The target was 5-carboxymethyl-2-hydroxymuconate isomerase from Rhodobacterales: MPHAELKYSADLNIDAPAVLRGIEQLILRHDGGAGACKGRAYPAAAFHHTHCLLTLSMLTKPHRDHAFTQALLADLRAELGRHLNQRCALSVGIQYSDDAYWTGEHIPDA

The starting antibody Fv, numbered sequentially along its heavy (H:) and light (L:) chains, was: VH: EVQLQQSGAELVKPGASVKLSCTASGFTSGPVFIHWVKQRPEKGLEWIGRIFLLNRDTKYDPKFQDKATITADTSSNTAYLQLSSLTSEDTAVYYCAGRSAGYILYWGQGTTLTVSS VL: DIQMTQSPASLSASVGETVTITCRASGNIKDLLAWYQQKQGKSPQLLVYNADELADGVPSRFSGSGSGTQYSLKINSLQPEDFGSYYCQHELVFPWTFGGGTKLEIK

Backbone model:
Amino acid sequence: MPHAELKYSADLNIDAPAVLRGIEQLILRHDGGAGACKGRAYPAAAFHHTHCLLTLSMLTKPHRDHAFTQALLADLRAELGRHLNQRCALSVGIQYSDDAYWTGEHIPDA
Amino acid sequence: EVQLQQSGAELVKPGASVKLSCTASGFTSGPVFIHWVKQRPEKGLEWIGRIFLLNRDTKYDPKFQDKATITADTSSNTAYLQLSSLTSEDTAVYYCAGRSAGYILYWGQGTTLTVSS
Amino acid sequence: DIQMTQSPASLSASVGETVTITCRASGNIKDLLAWYQQKQGKSPQLLVYNADELADGVPSRFSGSGSGTQYSLKINSLQPEDFGSYYCQHELVFPWTFGGGTKLEIK
Repeated sequence: MPHAELKYSADLNIDAPAVLRGIEQLILRHDGGAGACKGRAYPAAAFHHTHCLLTLSMLTKPHRDHAFTQALLADLRAELGRHLNQRCALSVGIQYSDDAYWTGEHIPDA
Repeated sequence: EVQLQQSGAELVKPGASVKLSCTASGFTSGPVFIHWVKQRPEKGLEWIGRIFLLNRDTKYDPKFQDKATITADTSSNTAYLQLSSLTSEDTAVYYCAGRSAGYILYWGQGTTLTVSS
Repeated sequence: DIQMTQSPASLSASVGETVTITCRASGNIKDLLAWYQQKQGKSPQLLVYNADELADGVPSRFSGSGSGTQYSLKINSLQPEDFGSYYCQHELVFPWTFGGGTKLEIK
């Protein structure tokens, strides 16, 4: 269920597939019951300030409390940092979804 | 420089309790996690639990839940492992291992605990 | 709980040889596997994380591989400093568990 959105100024040289894989591994390290993290990257051709923003969306669950969130935030920040070799503003956010969310596999009709 | 300094060797009698310490220094990349690991030659490495120093949140291996209590003094970046009702099975080297952000655990030097009559 | 079964328990090899140590998990650990080296009288040190990523400063003669329930650590061109014990460990769910270890002795 988790979704990762990596938005960054196009003057940054980022290996986005590697970052997205690392984010998924960190989520699993903190919550082995999490599903696959659908990740995507958005290099911004028009931007103000050199920056990288990660937004992670996850379902609310009782074990995803403040302590879980702070631990995961620390690891997400470090993971992004090891993939960034240029000075930039860096922001990481976790957003929790309630029951107003549906997910499933789309199978085209035969 | 990241360092984890553990308290010195302990010789204790069965039935007693002991409190081992682990002081973290040099971590600069975020809040610190401290893990405790037991090592006996015949049993290898056993993860006991961990504490997140930011809020003292703990997780334990269930088989150590009645044996071990992990606490911390966040002002000194020190974690403690208290072992109760000691038996000969508790004779081991106890390691603390710490990290802030990232995958690298930094290990303390180990504390030898001997439980003997 | 997920158990880790490591083999072999001991291994003798000559400098320059290539060795492989294996680890089997009792359930899918989704590549959340670490390898540690422990030299005699020293603390364990991380070699590999996420099954195949080398920790900083680890020589390239070490490599990790595998997926699902089966993982391997390969050491090419063995050096005298590589003797010691090796442990795998999963990080998928608590409790984290280690393999039984492999003692590597250099002939």

Nothing here was measured; all structures and effects on binding were predicted.

Predicted binding for the L:V93->F variant was far stronger than for the starting design. In CDR-L3, valine had only grazed the target's loop residue G32 (target residues carry no prefix), whereas phenylalanine packed against it. Glycine leaves its backbone exposed, and a broad ring probably covered that surface better. This variant became the working design.

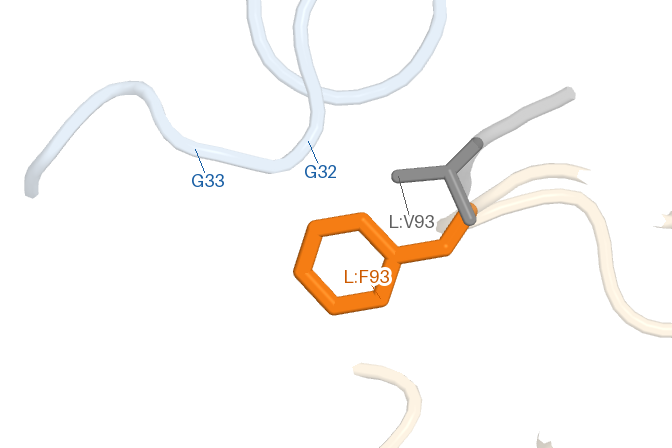
L:V93->F beside target G32 and G33, with the old side chain gray, the new one orange and target residues blue. Each close-up shows one of several predicted models, with close polar atoms joined by dashes; the discussion ignores those that don't recur across predictions.

H:Y103->W produced tighter predicted binding than the working design. The CDR-H3 tyrosine had rested on the target's helical residues L26 and R29. Tryptophan kept both, reached Q25, and added a hydrogen bond to E79 and a backbone hydrogen bond to R29, which the neighboring H:G102 backbone now also bonded. The indole's larger face and NH donor seemed to suit this partly polar patch, and the substitution was carried forward.

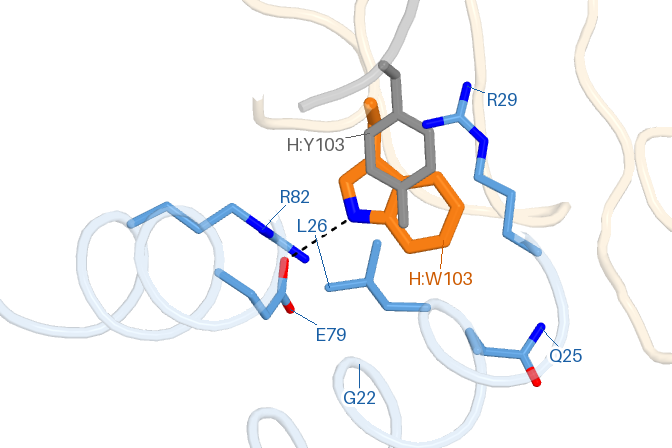
H:Y103->W among target G22, Q25, L26, R29, E79 and R82.

The binder was next altered by L:E91->N, and its modelled grip loosened greatly. The CDR-L3 glutamate had formed a salt bridge with target R29, which a shorter, neutral asparagine could not supply. The variant could not be placed reliably on the target, so this explanation rested on chemistry alone. Glutamate stayed.

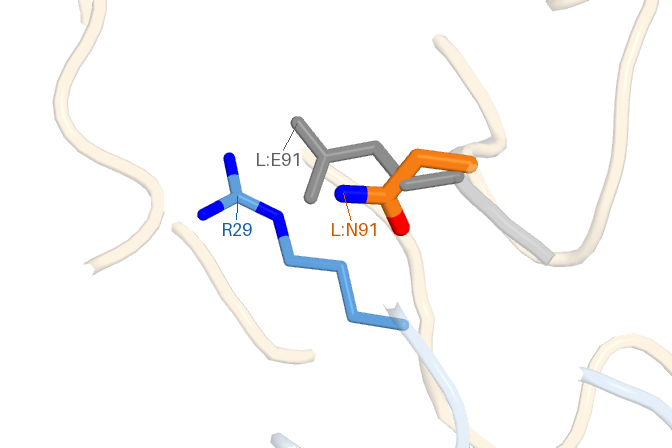
L:E91->N near target R29, with the variant laid onto the earlier design's pose.

Computed affinity for the H:W103->K variant fell far below that of the working design. Lysine made no consistent contact where tryptophan had engaged target Q25, L26, R29 and E79. A thin, flexible chain probably could not replace the ring's surface, and its positive charge may have been unwelcome beside R29. Tryptophan was retained.

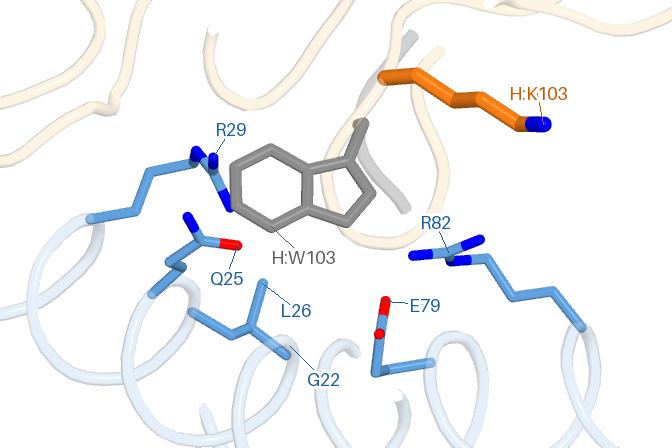
H:W103->K among target G22, Q25, L26, R29, E79 and R82.

Together, H:S100->I, H:A101->V and L:F93->L gave weaker predicted binding. In CDR-H3, isoleucine only brushed target D75, as serine had, while valine added A78 to alanine's contact with A74. In CDR-L3, leucine held G32 but lost G33, which phenylalanine also covered in the working design. Losing the ring may have outweighed the added packing, but no substitution was tested alone, and none was kept.

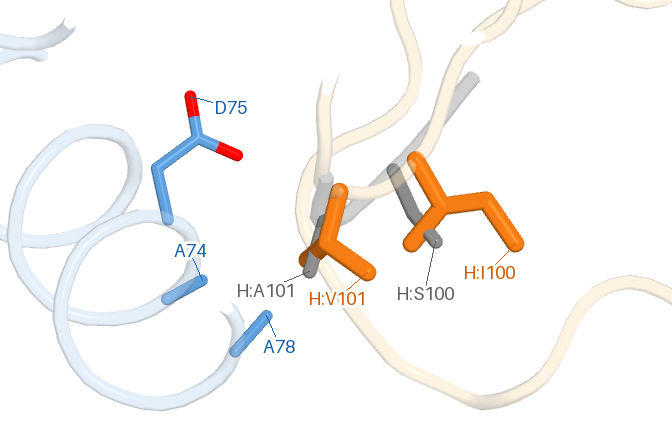
H:A101->V and H:S100->I beside target A74, D75 and A78.

With L:E91->D, the binder's predicted hold weakened sharply. Aspartate preserved the salt bridge to target R29 and also packed against that residue, so the local contacts did not explain the loss. Heavy-chain contacts shifted around A67 and Q70, possibly because the shorter acid reached R29 only by repositioning the binder. Charge alone appeared insufficient, and glutamate remained.

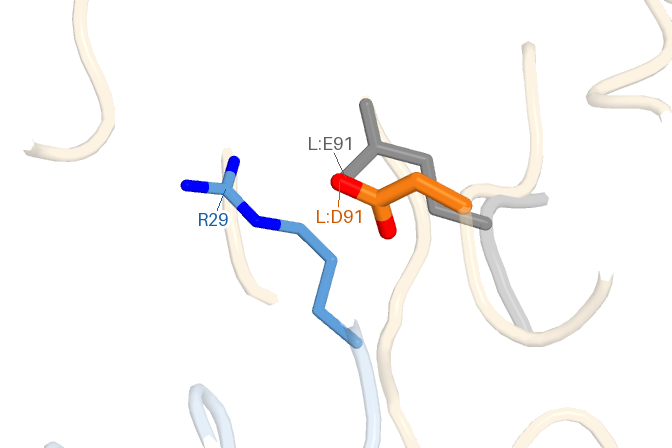
L:E91->D beside target R29.

The H:G102->W variant was predicted to bind far more weakly than the working design. Glycine's backbone had hydrogen-bonded to target R29 and D75; tryptophan traded those bonds for packing on L26 and R29. A bulky side chain probably kept this part of the CDR-H3 backbone from approaching closely. The substitution was dropped.

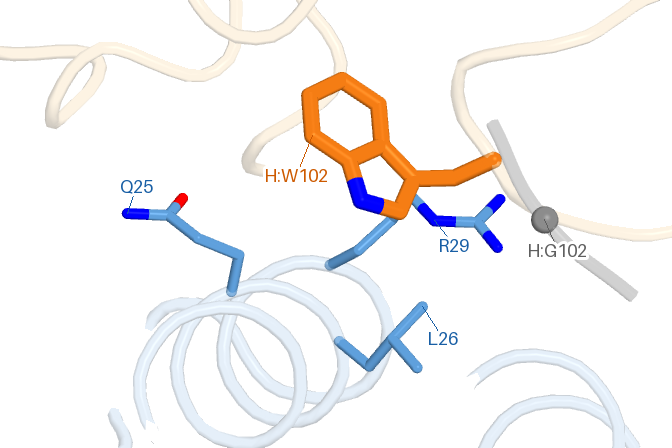
H:G102->W near target Q25, L26 and R29, with the old binder laid onto the new pose.

L:F93->Y produced about the same computed binding as the working design. Tyrosine still lay against target G32, though no longer against G33. This suggested that an aromatic ring over G32 was the useful feature and that the hydroxyl added little. The working design kept phenylalanine.

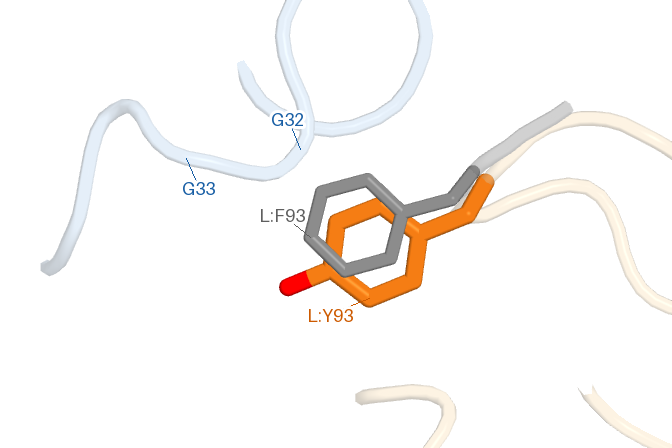
L:F93->Y beside target G32 and G33.

The substitution H:G102->Y left the modelled grip much looser. No dependable bound arrangement emerged, so the new contacts were unknown. As with tryptophan, the ring plausibly obstructed the approach that let glycine's backbone bond to target R29 and D75. Glycine stayed.

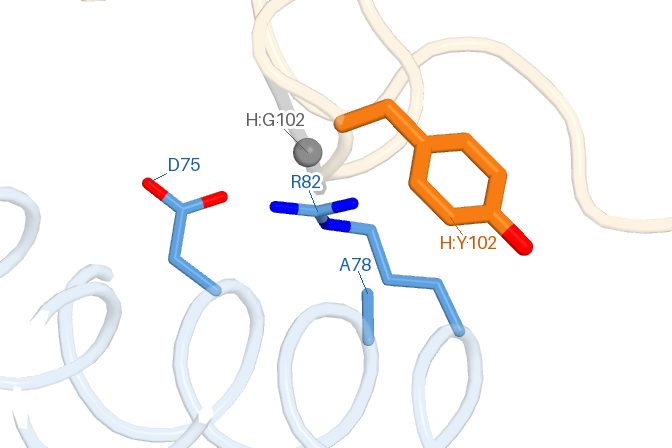
H:G102->Y with target D75, A78 and R82.

Predicted affinity for the variant combining H:V32->I, H:R99->K and L:Y49->F was higher than for the working design. Neither valine nor isoleucine at the CDR-H1 position touched the target consistently. In CDR-H3, lysine kept the salt bridge to target D75 and stopped packing against R29, although it remained near that like charge. The framework phenylalanine kept tyrosine's packing on R82 without its hydrogen bond, and L:W96 gained contact with R29. Less crowding around R29 may have helped, but the gain could not be assigned to any one substitution. All three were carried forward.

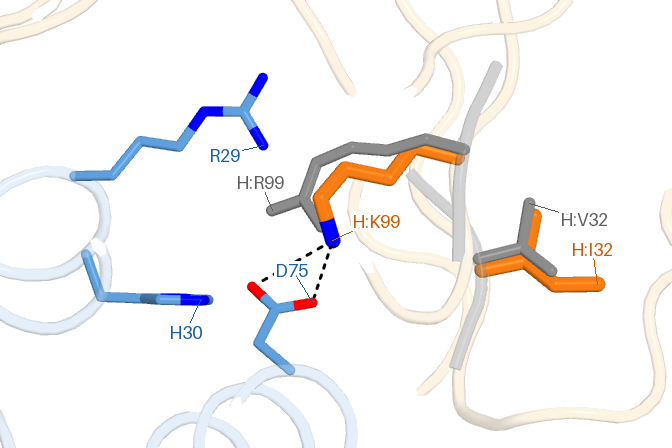
H:R99->K and H:V32->I with target R29, H30 and D75.

L:D31->L resulted in much weaker predicted binding than this new working design. The CDR-L1 aspartate had formed a salt bridge with target R21, whereas leucine merely skimmed Q25. The likely cost was giving up a charge pair for almost no hydrophobic packing. Aspartate was retained.

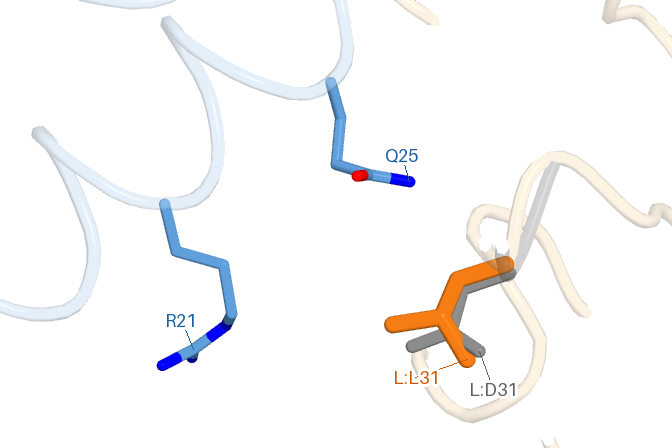
L:D31->L beside target R21 and Q25.

The binder was altered by H:A101->G, H:G102->D and L:F49->Y, and its computed hold slackened greatly. The new glycine made only glancing contacts where alanine had rested on target A74. Aspartate lost the backbone hydrogen bonds to R29 and D75, while tyrosine regained its bond to R82. The other H:G102 variants made aspartate the likeliest cause, though this combination did not isolate it. The set was discarded.

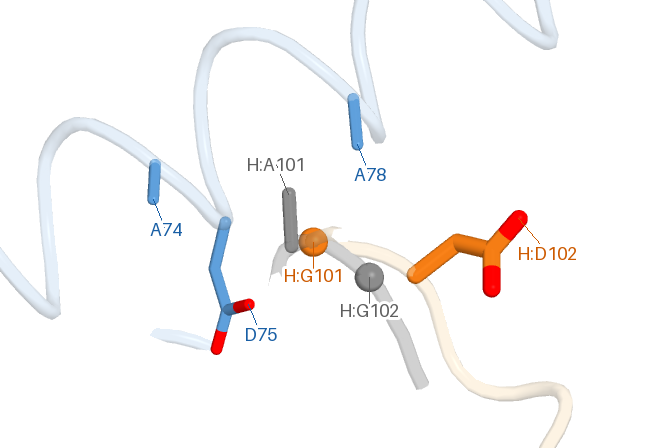
H:A101->G and H:G102->D beside target A74, D75 and A78.

Modelled binding for the H:F52->M variant was roughly level with the working design. The CDR-H2 phenylalanine had touched target A67 and A71. Methionine kept only A67, while H:P31 picked up A71. This alanine-rich stretch of helix seemed to accept either hydrophobic side chain, and phenylalanine stayed.

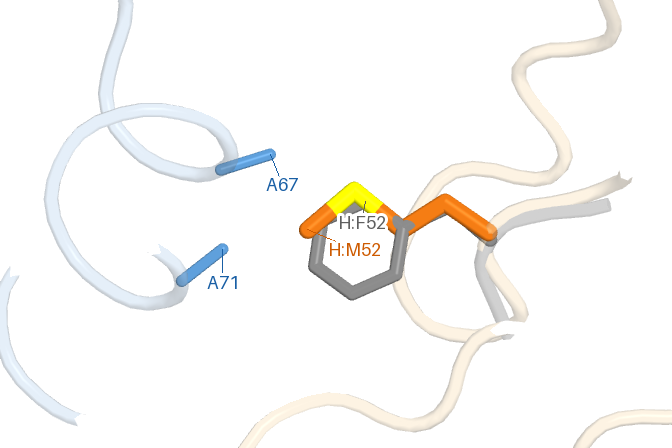
H:F52->M beside target A67 and A71.

L:W96->Y produced far looser predicted binding. The CDR-L3 tryptophan had packed against target R29, while tyrosine instead hydrogen-bonded to that residue's backbone. Arginine often pairs well with a broad aromatic face, and the new bond apparently did not make up for losing it. Tryptophan was kept.

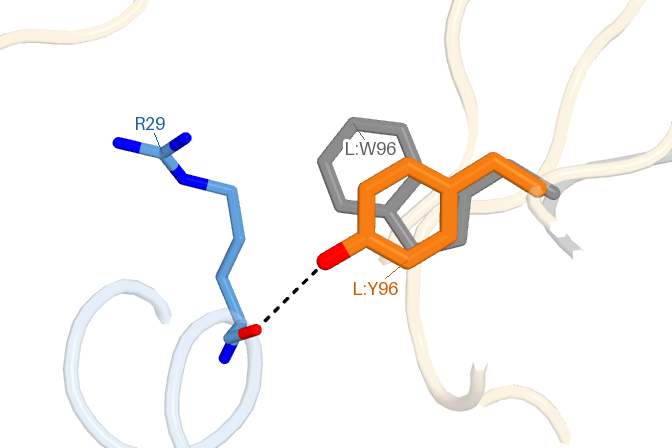
L:W96->Y beside target R29.

After L:L92->P, the expected grip was much weaker. Leucine's packing on target G32 gave way to a hydrogen bond between the two backbones, and H:L54 lost contact with A67 and Q70. Proline restricts backbone geometry and may have reshaped CDR-L3 enough to shift the whole binder. Leucine remained.

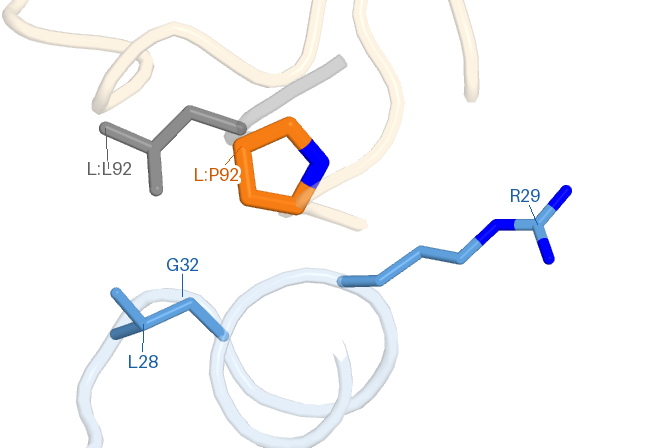
L:L92->P with target L28, R29 and G32.

Predicted binding for the L:L32->F variant was far below that of the working design. The CDR-L1 leucine had nestled against target Q25, L28 and R29. A larger, rigid ring may not have fitted there, although the variant's placement was too uncertain to show this. It was not carried forward.

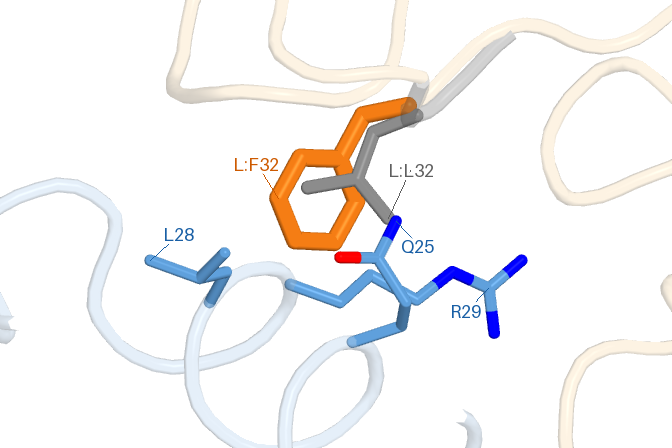
L:L32->F near target Q25, L28 and R29, with the variant laid onto the earlier design's pose.

The best design overall carried L:V93->F, H:Y103->W, H:V32->I, H:R99->K and L:Y49->F. Its interface was modelled with confidence, and it was predicted to bind far more strongly than the starting design.

Its sequence was: VH: EVQLQQSGAELVKPGASVKLSCTASGFTSGPIFIHWVKQRPEKGLEWIGRIFLLNRDTKYDPKFQDKATITADTSSNTAYLQLSSLTSEDTAVYYCAGKSAGWILYWGQGTTLTVSS VL: DIQMTQSPASLSASVGETVTITCRASGNIKDLLAWYQQKQGKSPQLLVFNADELADGVPSRFSGSGSGTQYSLKINSLQPEDFGSYYCQHELFFPWTFGGGTKLEIK

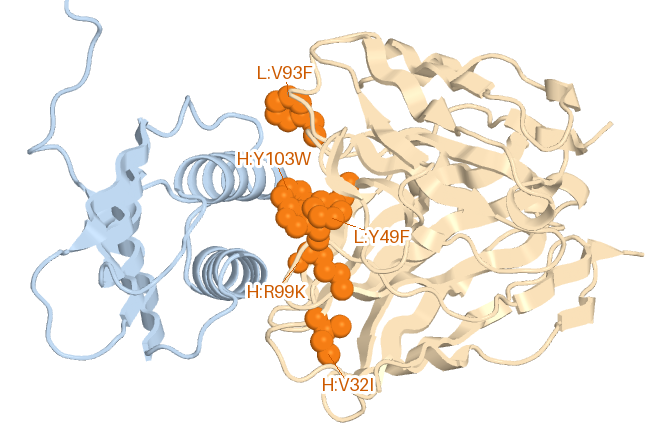
The whole final complex, with the target pale blue, the binder pale orange and side chains that differ from the start as orange spheres.

The predictions favored a binder that closely surrounded target R29, with glutamate at L:91 for the salt bridge, tryptophans at H:103 and L:96 for broad packing, leucine at L:32 against the helix, and glycine at H:102 for backbone bonds to R29 and D75. Around that core they favored phenylalanine or tyrosine at L:93 and leucine at L:92 over G32, and an acid at L:31 facing R21. The best design also paired H:K99 with D75, while H:52 tolerated either phenylalanine or methionine. The predictions argued against adding a side chain at H:102, shortening or neutralizing L:E91, removing the charge of L:D31, enlarging L:L32, placing proline at L:92, or exchanging either interface tryptophan for a smaller ring or, at H:103, for lysine.